Refining a minibinder against CutA

On the bacterial divalent-cation tolerance protein CutA, an 83-residue helical minibinder covers a surface made of two helices, several strands and neighboring loops, where charged and aromatic side chains lie close together. Every structure and binding outcome here is a computed prediction rather than a measurement.

Target sequence: MGANCSEVVVFVTAATAEEAERLGLIIVESRLAACANVLNGIRSIFRWENKVNVENECLMLIKTTLERYPELEAVIRRHHSYSIPEIIALPVIAGSAPYLKWVRDETRK

Starting binder: GEEAAIEEVQRIQREILAGLLEAMVRMSNVEAAELQREVVKEAVERFRELGGRGPDRPLERAVARVFDEVLRAAREEYERRNQ

Structure prediction before any mutation:
Amino acid sequence: MGANCSEVVVFVTAATAEEAERLGLIIVESRLAACANVLNGIRSIFRWENKVNVENECLMLIKTTLERYPELEAVIRRHHSYSIPEIIALPVIAGSAPYLKWVRDETRK
Amino acid sequence: GEEAAIEEVQRIQREILAGLLEAMVRMSNVEAAELQREVVKEAVERFRELGGRGPDRPLERAVARVFDEVLRAAREEYERRNQ
């Protein structure tokens, strides 16, 4: 994580749009995230136990802060249907100031 | 008699099932997520006990999908009855 980044985008893969929406509502309602976008109909191609798998899944794009990320991850892991969910955070290196301020404001405890 | 006892059991069973439908519709997002996770975990465990092999994720996805289909159907039925 870069020293100057306080906002992050978190990528989470979910089994269904319904699950993604439930997770999104949970984290937004608790102010762990400002926003969660749900992209349905992604194709996931991955190797697991030496076999290549292809699955239909959903992708979440979650906007939050570096400060909130550890709690966000814990809540997602607790409520996710997968035993090993895909959760990664990328720093926002630039963005519109009013939008990034909104992200910070909506994720305060 | 025996027929009356069977009818009483069937009546009780229908009342229990109706209560389960209503409980599913009323679940909060947290409750639904927790139940789905439990159902998925049990399904994976049972699959492995029966000798099932392969990665967990495809099975977890399949079970999670069925869970959400059932929940969606329950919510649609509830809305239909209450229009």

Each step mutates the best design so far, and only improvements are carried forward.

Step 1 is N29G/P58E. In binder helix 2, Asn29 rests against target Arg22, Leu25 and Ile26; in helix 3, Pro58 grazes target Glu55. After these mutations, the binder is predicted to hold CutA more loosely than the starting design does. No reliable pose emerges, though glycine plausibly gives up useful packing.

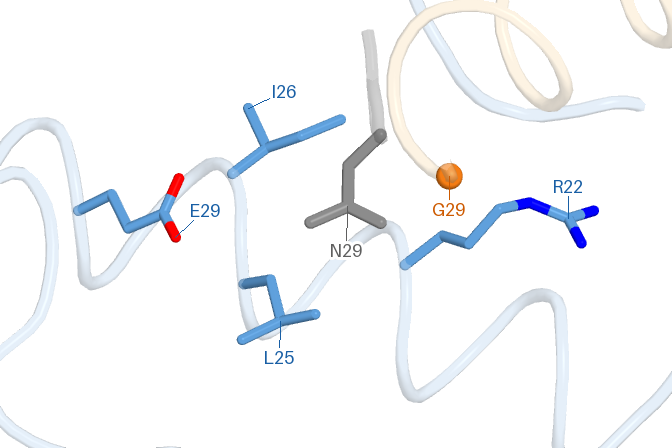
N29G beside target Arg22, Leu25 and Ile26, with the old side chain gray, the new residue orange and the target blue. Only one of the repeated predictions is pictured each time, with dashes for its possible hydrogen bonds; the discussion ignores those that don't recur across predictions.

Step 2, N29Y/R61H, changes the same asparagine along with binder Arg61, which lies against target Ala15 and Glu55. Predicted binding drops. The variant cannot be placed with confidence, and neither mutation can be blamed alone.

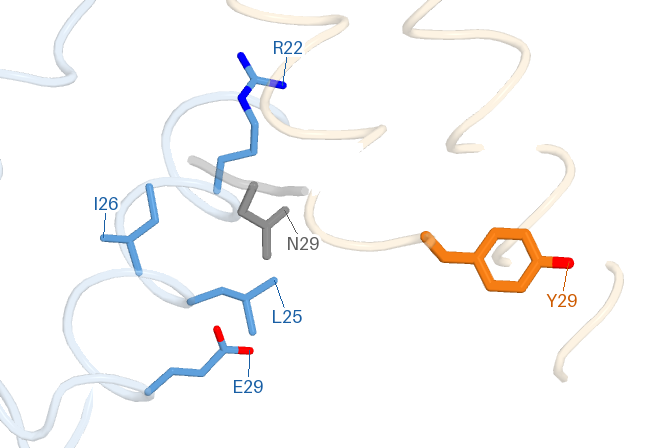
N29Y overlaid on the earlier pose, near target Arg22, Leu25 and Ile26.

Step 3 is A32D/E34L/R37L/R72H. Binder Ala32 and Glu34 skim target Arg22 and His79, respectively, while Arg37 hydrogen-bonds to the target's His80 backbone and Arg72 pairs with target Glu18. Against the best design so far, the prediction is weaker. The new contacts are uncertain, but leucine cannot supply Arg37's hydrogen bond, which may matter.

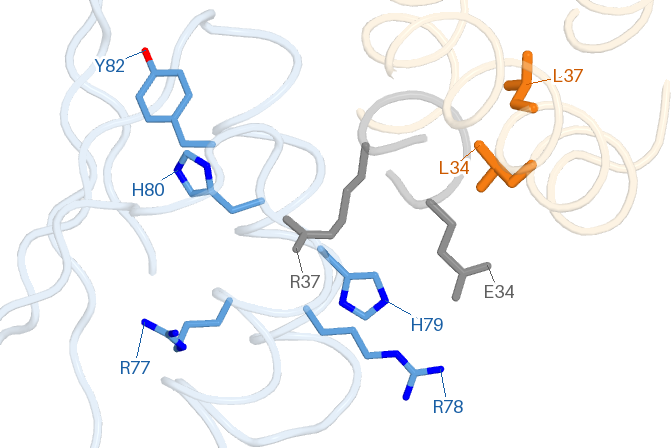
R37L/E34L overlaid on the earlier pose, near target His79 and His80.

Step 4, E34L/V40A, alters binder Glu34, beside target His79, and Val40, which leans on target Ser81. The result is a worse predicted binder. Its placement is unresolved; alanine may be too short to reach that serine.

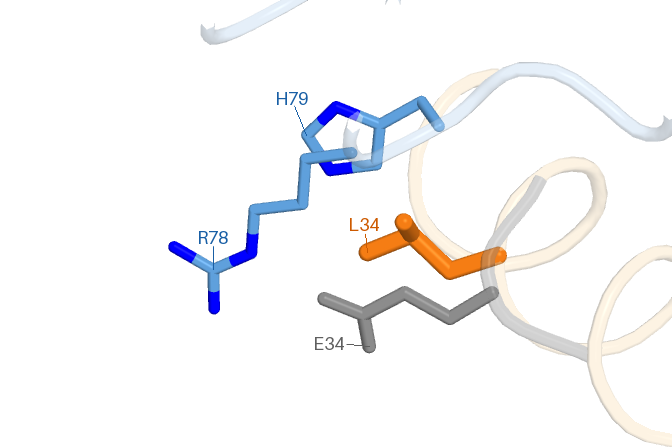
E34L overlaid on the earlier pose, near target Arg78 and His79.

Step 5 is Q36L/K41E/D56E/P58R. Binder Gln36 hydrogen-bonds to target Arg22 and touches Ser81. Binder Lys41 has no steady partner, and Asp56 and Pro58 brush target Ser83 and Glu55. With these changes, the modelled grip is looser than that of the best design so far. No dependable pose shows why.

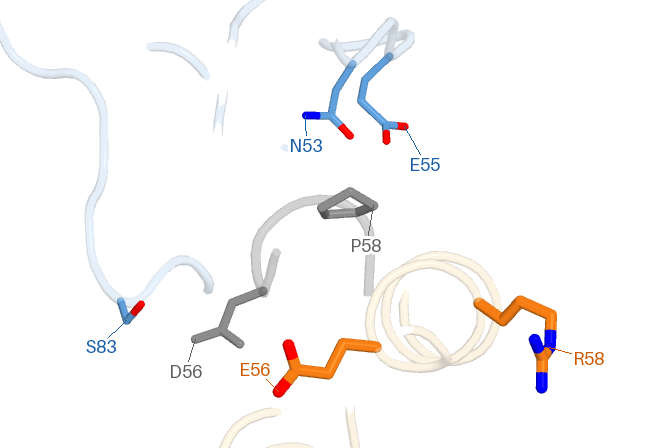
P58R/D56E overlaid on the earlier pose, near target Asn53, Glu55 and Ser83.

Step 6 is A33M/R57M/E60R/R61L. Binder Ala33 meets target His79, and Arg57 forms salt bridges with target Glu57 and Glu86. Binder Glu60 hydrogen-bonds to target Ser83, and Arg61 touches target Ala15 and Glu55. Computed binding falls. The pose is unclear, but losing arginines and reversing a charge probably disrupts the polar fit of helix 3.

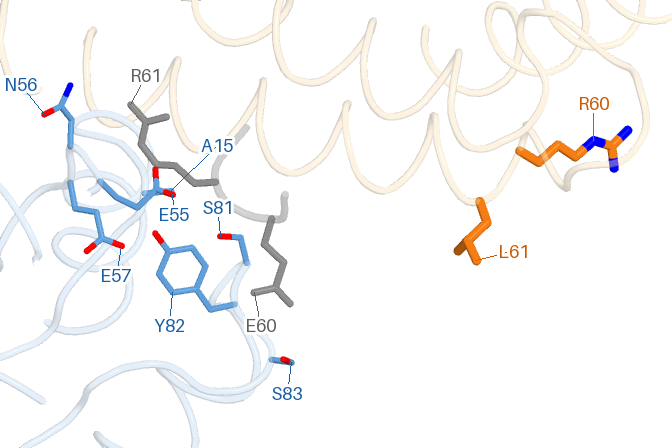
R61L/E60R overlaid on the earlier pose, near target Ala15, Glu55 and Ser83.

Step 7 is L20H/A33G/Q36F/P58K. Binder Leu20 has no lasting target contact, while Ala33, Gln36 and Pro58 sit by target His79, Arg22 and Glu55, respectively. Compared with the best design so far, this variant is predicted to be weaker. Without a trustworthy pose, the cause stays open.

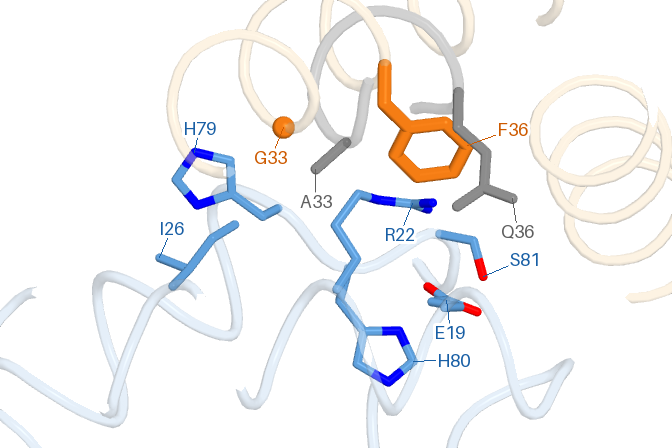
Q36F/A33G near target Arg22, His79 and Ser81.

Step 8, V30W/P58K, replaces binder Val30, which rests on target Ile26, and Pro58, at the fringe of target Glu55. This gives a better predicted binder, and both mutations are kept. Trp30 spans target Ile26 and His79, although binder Asn29 loses touch with that isoleucine. Lys58 still only grazes target Glu55, so the broad tryptophan ring is the likelier contributor, though it is not tested alone.

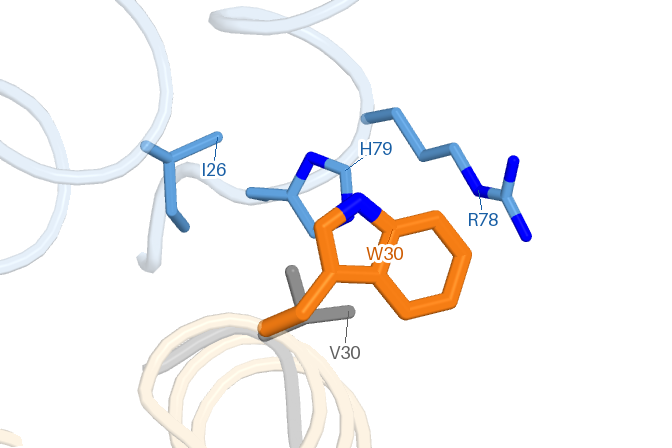
V30W near target Ile26, Arg78 and His79.

Step 9 is N29L/Q36R/P55Q/V63G. Binder Asn29 and Gln36 both contact target Arg22, the loop residue Pro55 lies on target Trp48, and Val63 has no steady partner. Afterward, the binder is expected to hold on far more loosely than the best design so far. No clear pose results; putting an arginine near target Arg22 may cause repulsion.

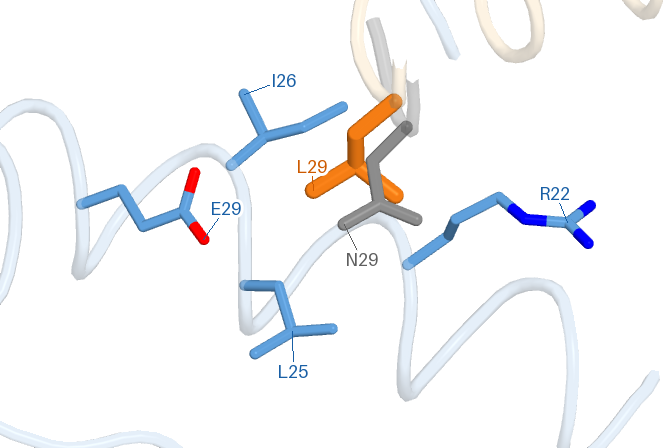
N29L near target Arg22, Leu25 and Ile26.

Step 10 is A33H/E34Y/R57Q/E60D. Binder Ala33 touches target His79, Glu34 now pairs with target Arg78, and Arg57 and Glu60 lie against target Tyr82 while bonding to its Glu57 and Ser83. Predicted binding drops sharply. The geometry is uncertain, but glutamine cannot form a salt bridge, and aspartate may fall short of the serine.

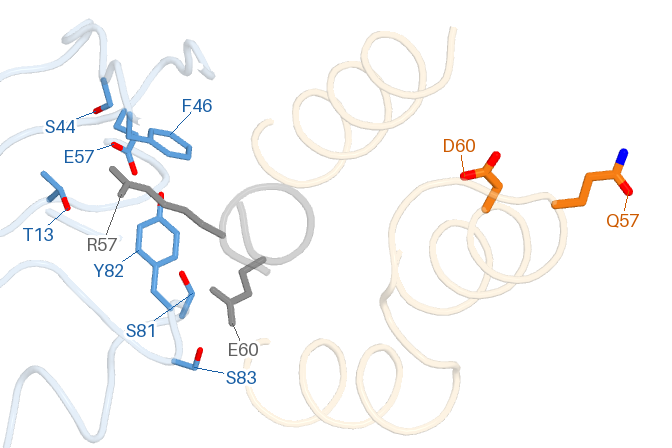
R57Q/E60D overlaid on the earlier pose, near target Glu57, Tyr82 and Ser83.

Step 11 is E34L/R37K. Binder Glu34 pairs with target Arg78, and Arg37 hydrogen-bonds to the target backbone at His80 and Ser81. Against the best design so far, the prediction is stronger, and both mutations stay. Leu34 settles on target His79, while Lys37 bonds to the backbone of target Arg77, His80 and Tyr82. Lysine's compact charged tip probably suits the carbonyl oxygens at this helix end. E34L also appears in two losing variants, so its own worth is unclear.

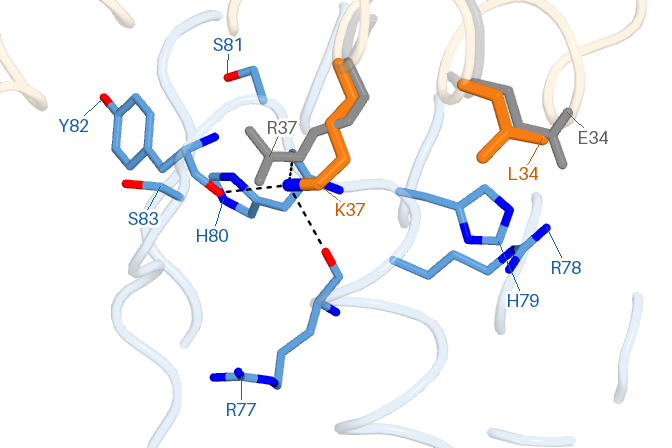
R37K/E34L near target Arg77, His79, His80 and Tyr82.

Step 12 is E38A/R61H. Binder Glu38 has no stable target contact, whereas Arg61 touches target Ala15, pairs with Glu55 and bonds to the Asn56 backbone. The computed result is a worse binder. His61 keeps the backbone bond and reaches target Tyr82, but trades the salt bridge for a hydrogen bond. That trade, or the loss of Glu38, may be the cost.

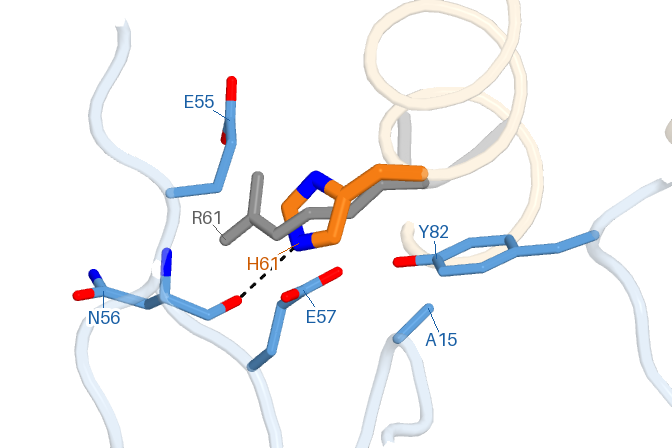
R61H near target Ala15, Glu55, Asn56 and Tyr82.

Step 13, A33G/P55M, changes binder Ala33, against target His79, and Pro55, against target Phe46 and Trp48. The binder's predicted hold becomes much looser than that of the best design so far. No pose is reliable, but the rigid proline may be what fits the loop to those aromatic rings.

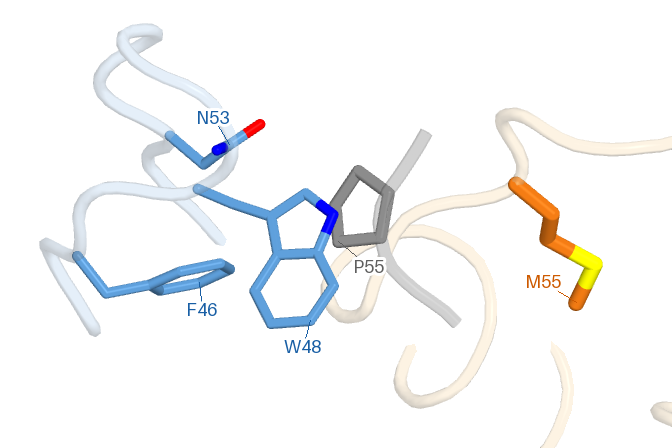
P55M overlaid on the earlier pose, near target Phe46 and Trp48.

Step 14, E2A/R72A, trims binder Glu2 and Arg72, which only brush target Lys51 and Glu18. Modelled binding declines. Neither alanine keeps a steady contact, suggesting that even loose pairings of opposite charges may help.

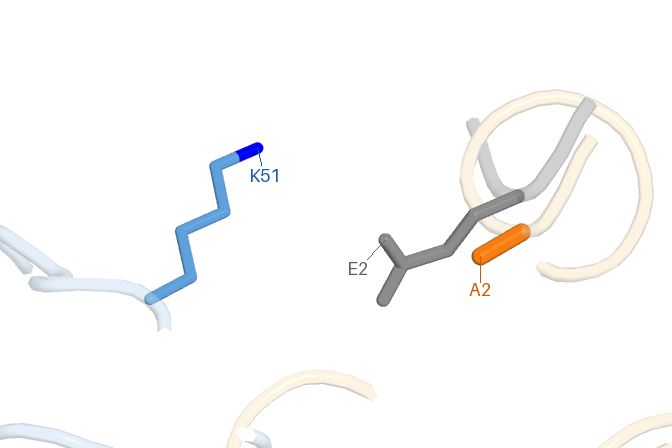
E2A near target Lys51.

Step 15 is N29I/K37R/R61H/L71M. Binder Asn29 touches target Arg22 and Leu25, Lys37 grips the backbone around target His80, Arg61 pairs with target Glu55, and Leu71 skims target Arg22. Relative to the best design so far, the prediction is far weaker. Ile29 lies on target Leu25 and Ile26, His61 behaves as in step 12, and Met71 has no steady partner. Arg37 merely rests on target Ser81, so the lost backbone bonds are a likely cause.

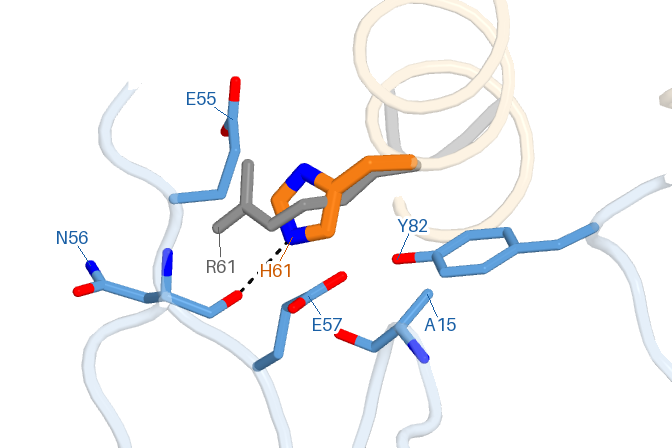
R61H among target Ala15, Glu55, Asn56 and Tyr82.

Step 16 is A33G/K41Q/G54L/R61H. Binder Ala33 meets target His79, Lys41 lacks a steady partner, Gly54 grazes target Trp48, and Arg61 pairs with target Glu55. This makes a better predicted binder, and all four mutations carry forward. Gln41 bonds to the target's Ser81 backbone and touches Ser83, while His61 bonds to target Glu55 and the backbone of Ala15 and Asn56. Binder Gly33 and Leu54 make little or no contact, but Trp30 gains a backbone hydrogen bond to target His79, perhaps because glycine allows a closer approach. A33G and R61H both occur in losing variants, so their company seems to matter.

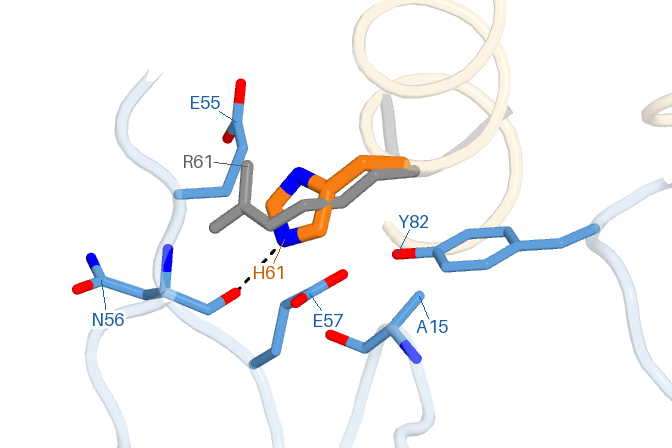
R61H beside target Ala15, Glu55 and Asn56.

Step 17 is A32Q/R48S/D56E/R57V. Binder Ala32 skims target Arg22, Arg48 has no regular contact, and Asp56 leans on target Trp48. Binder Arg57 lies against target Phe46 and Tyr82 and pairs with Glu57. After these mutations, the binder is predicted to hold far more loosely than the best design so far. Its placement is uncertain, but valine lacks arginine's reach and charge, a probable handicap here.

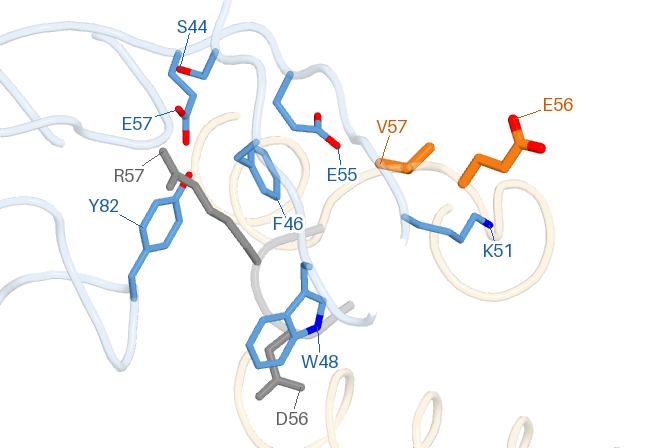
R57V/D56E overlaid on the earlier pose, near target Phe46, Trp48, Glu57 and Tyr82.

Step 18 is Q13A/S28D/Q36S/V63A. Of these binder residues, only Gln36 steadily contacts the target, at Arg22 and Ser81. Predicted binding rises, and the mutations are kept. Ser36 just brushes target Glu19, Arg22, His79 and Ser81, the other three still lack steady contacts, and binder Arg65 leaves target Thr16. The contacts do not explain the gain.

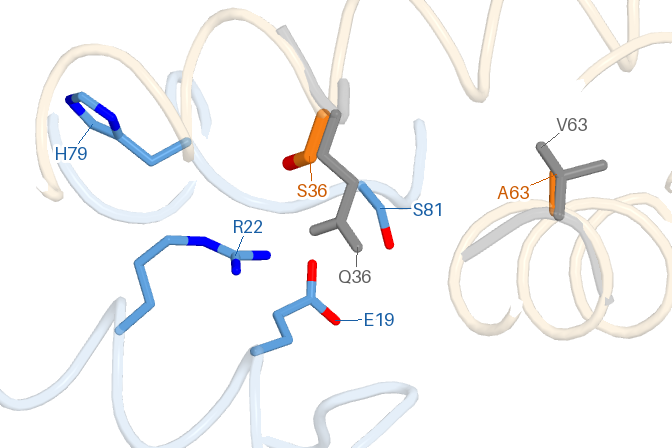
Q36S/V63A with target Glu19, Arg22, His79 and Ser81.

The design from step 18 is the best overall, with far better predicted binding than the start: GEEAAIEEVQRIAREILAGLLEAMVRMDNWEAGLLSKEVVQEAVERFRELGGRLPDRKLEHAAARVFDEVLRAAREEYERRNQ

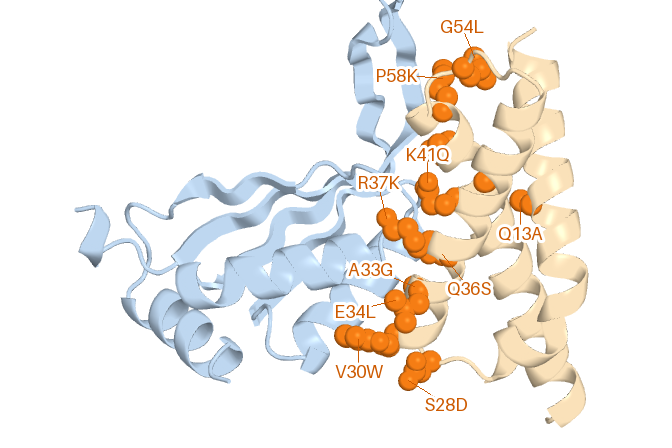
The final complex, with CutA pale blue, the binder pale orange and side chains that differ from the start as orange spheres.

On binder helix 2, the predictions favor a large aromatic at position 30 and a leucine at 34, together covering target Ile26, Val75, Arg78 and His79. They favor lysine at 37 and glutamine at 41 for hydrogen bonds to the target backbone, with Asn29 and Val40 retained for packing and small residues at 33 and 36. In the binder's loop, Pro55 stays against target Trp48.

On helix 3, they favor polar partners: Arg57 for target Glu57 and Glu86, Lys58 and His61 around target Glu55, Glu60 for target Ser83, Asp68 for target Thr16 and Arg22, and Arg72 for target Glu18. They argue against replacing binder Asn29, Pro55 or Glu60, removing the charge at 57, adding bulk at 33 or 36, and putting leucine or arginine at 37. Because every step combines mutations, each of these preferences remains an inference.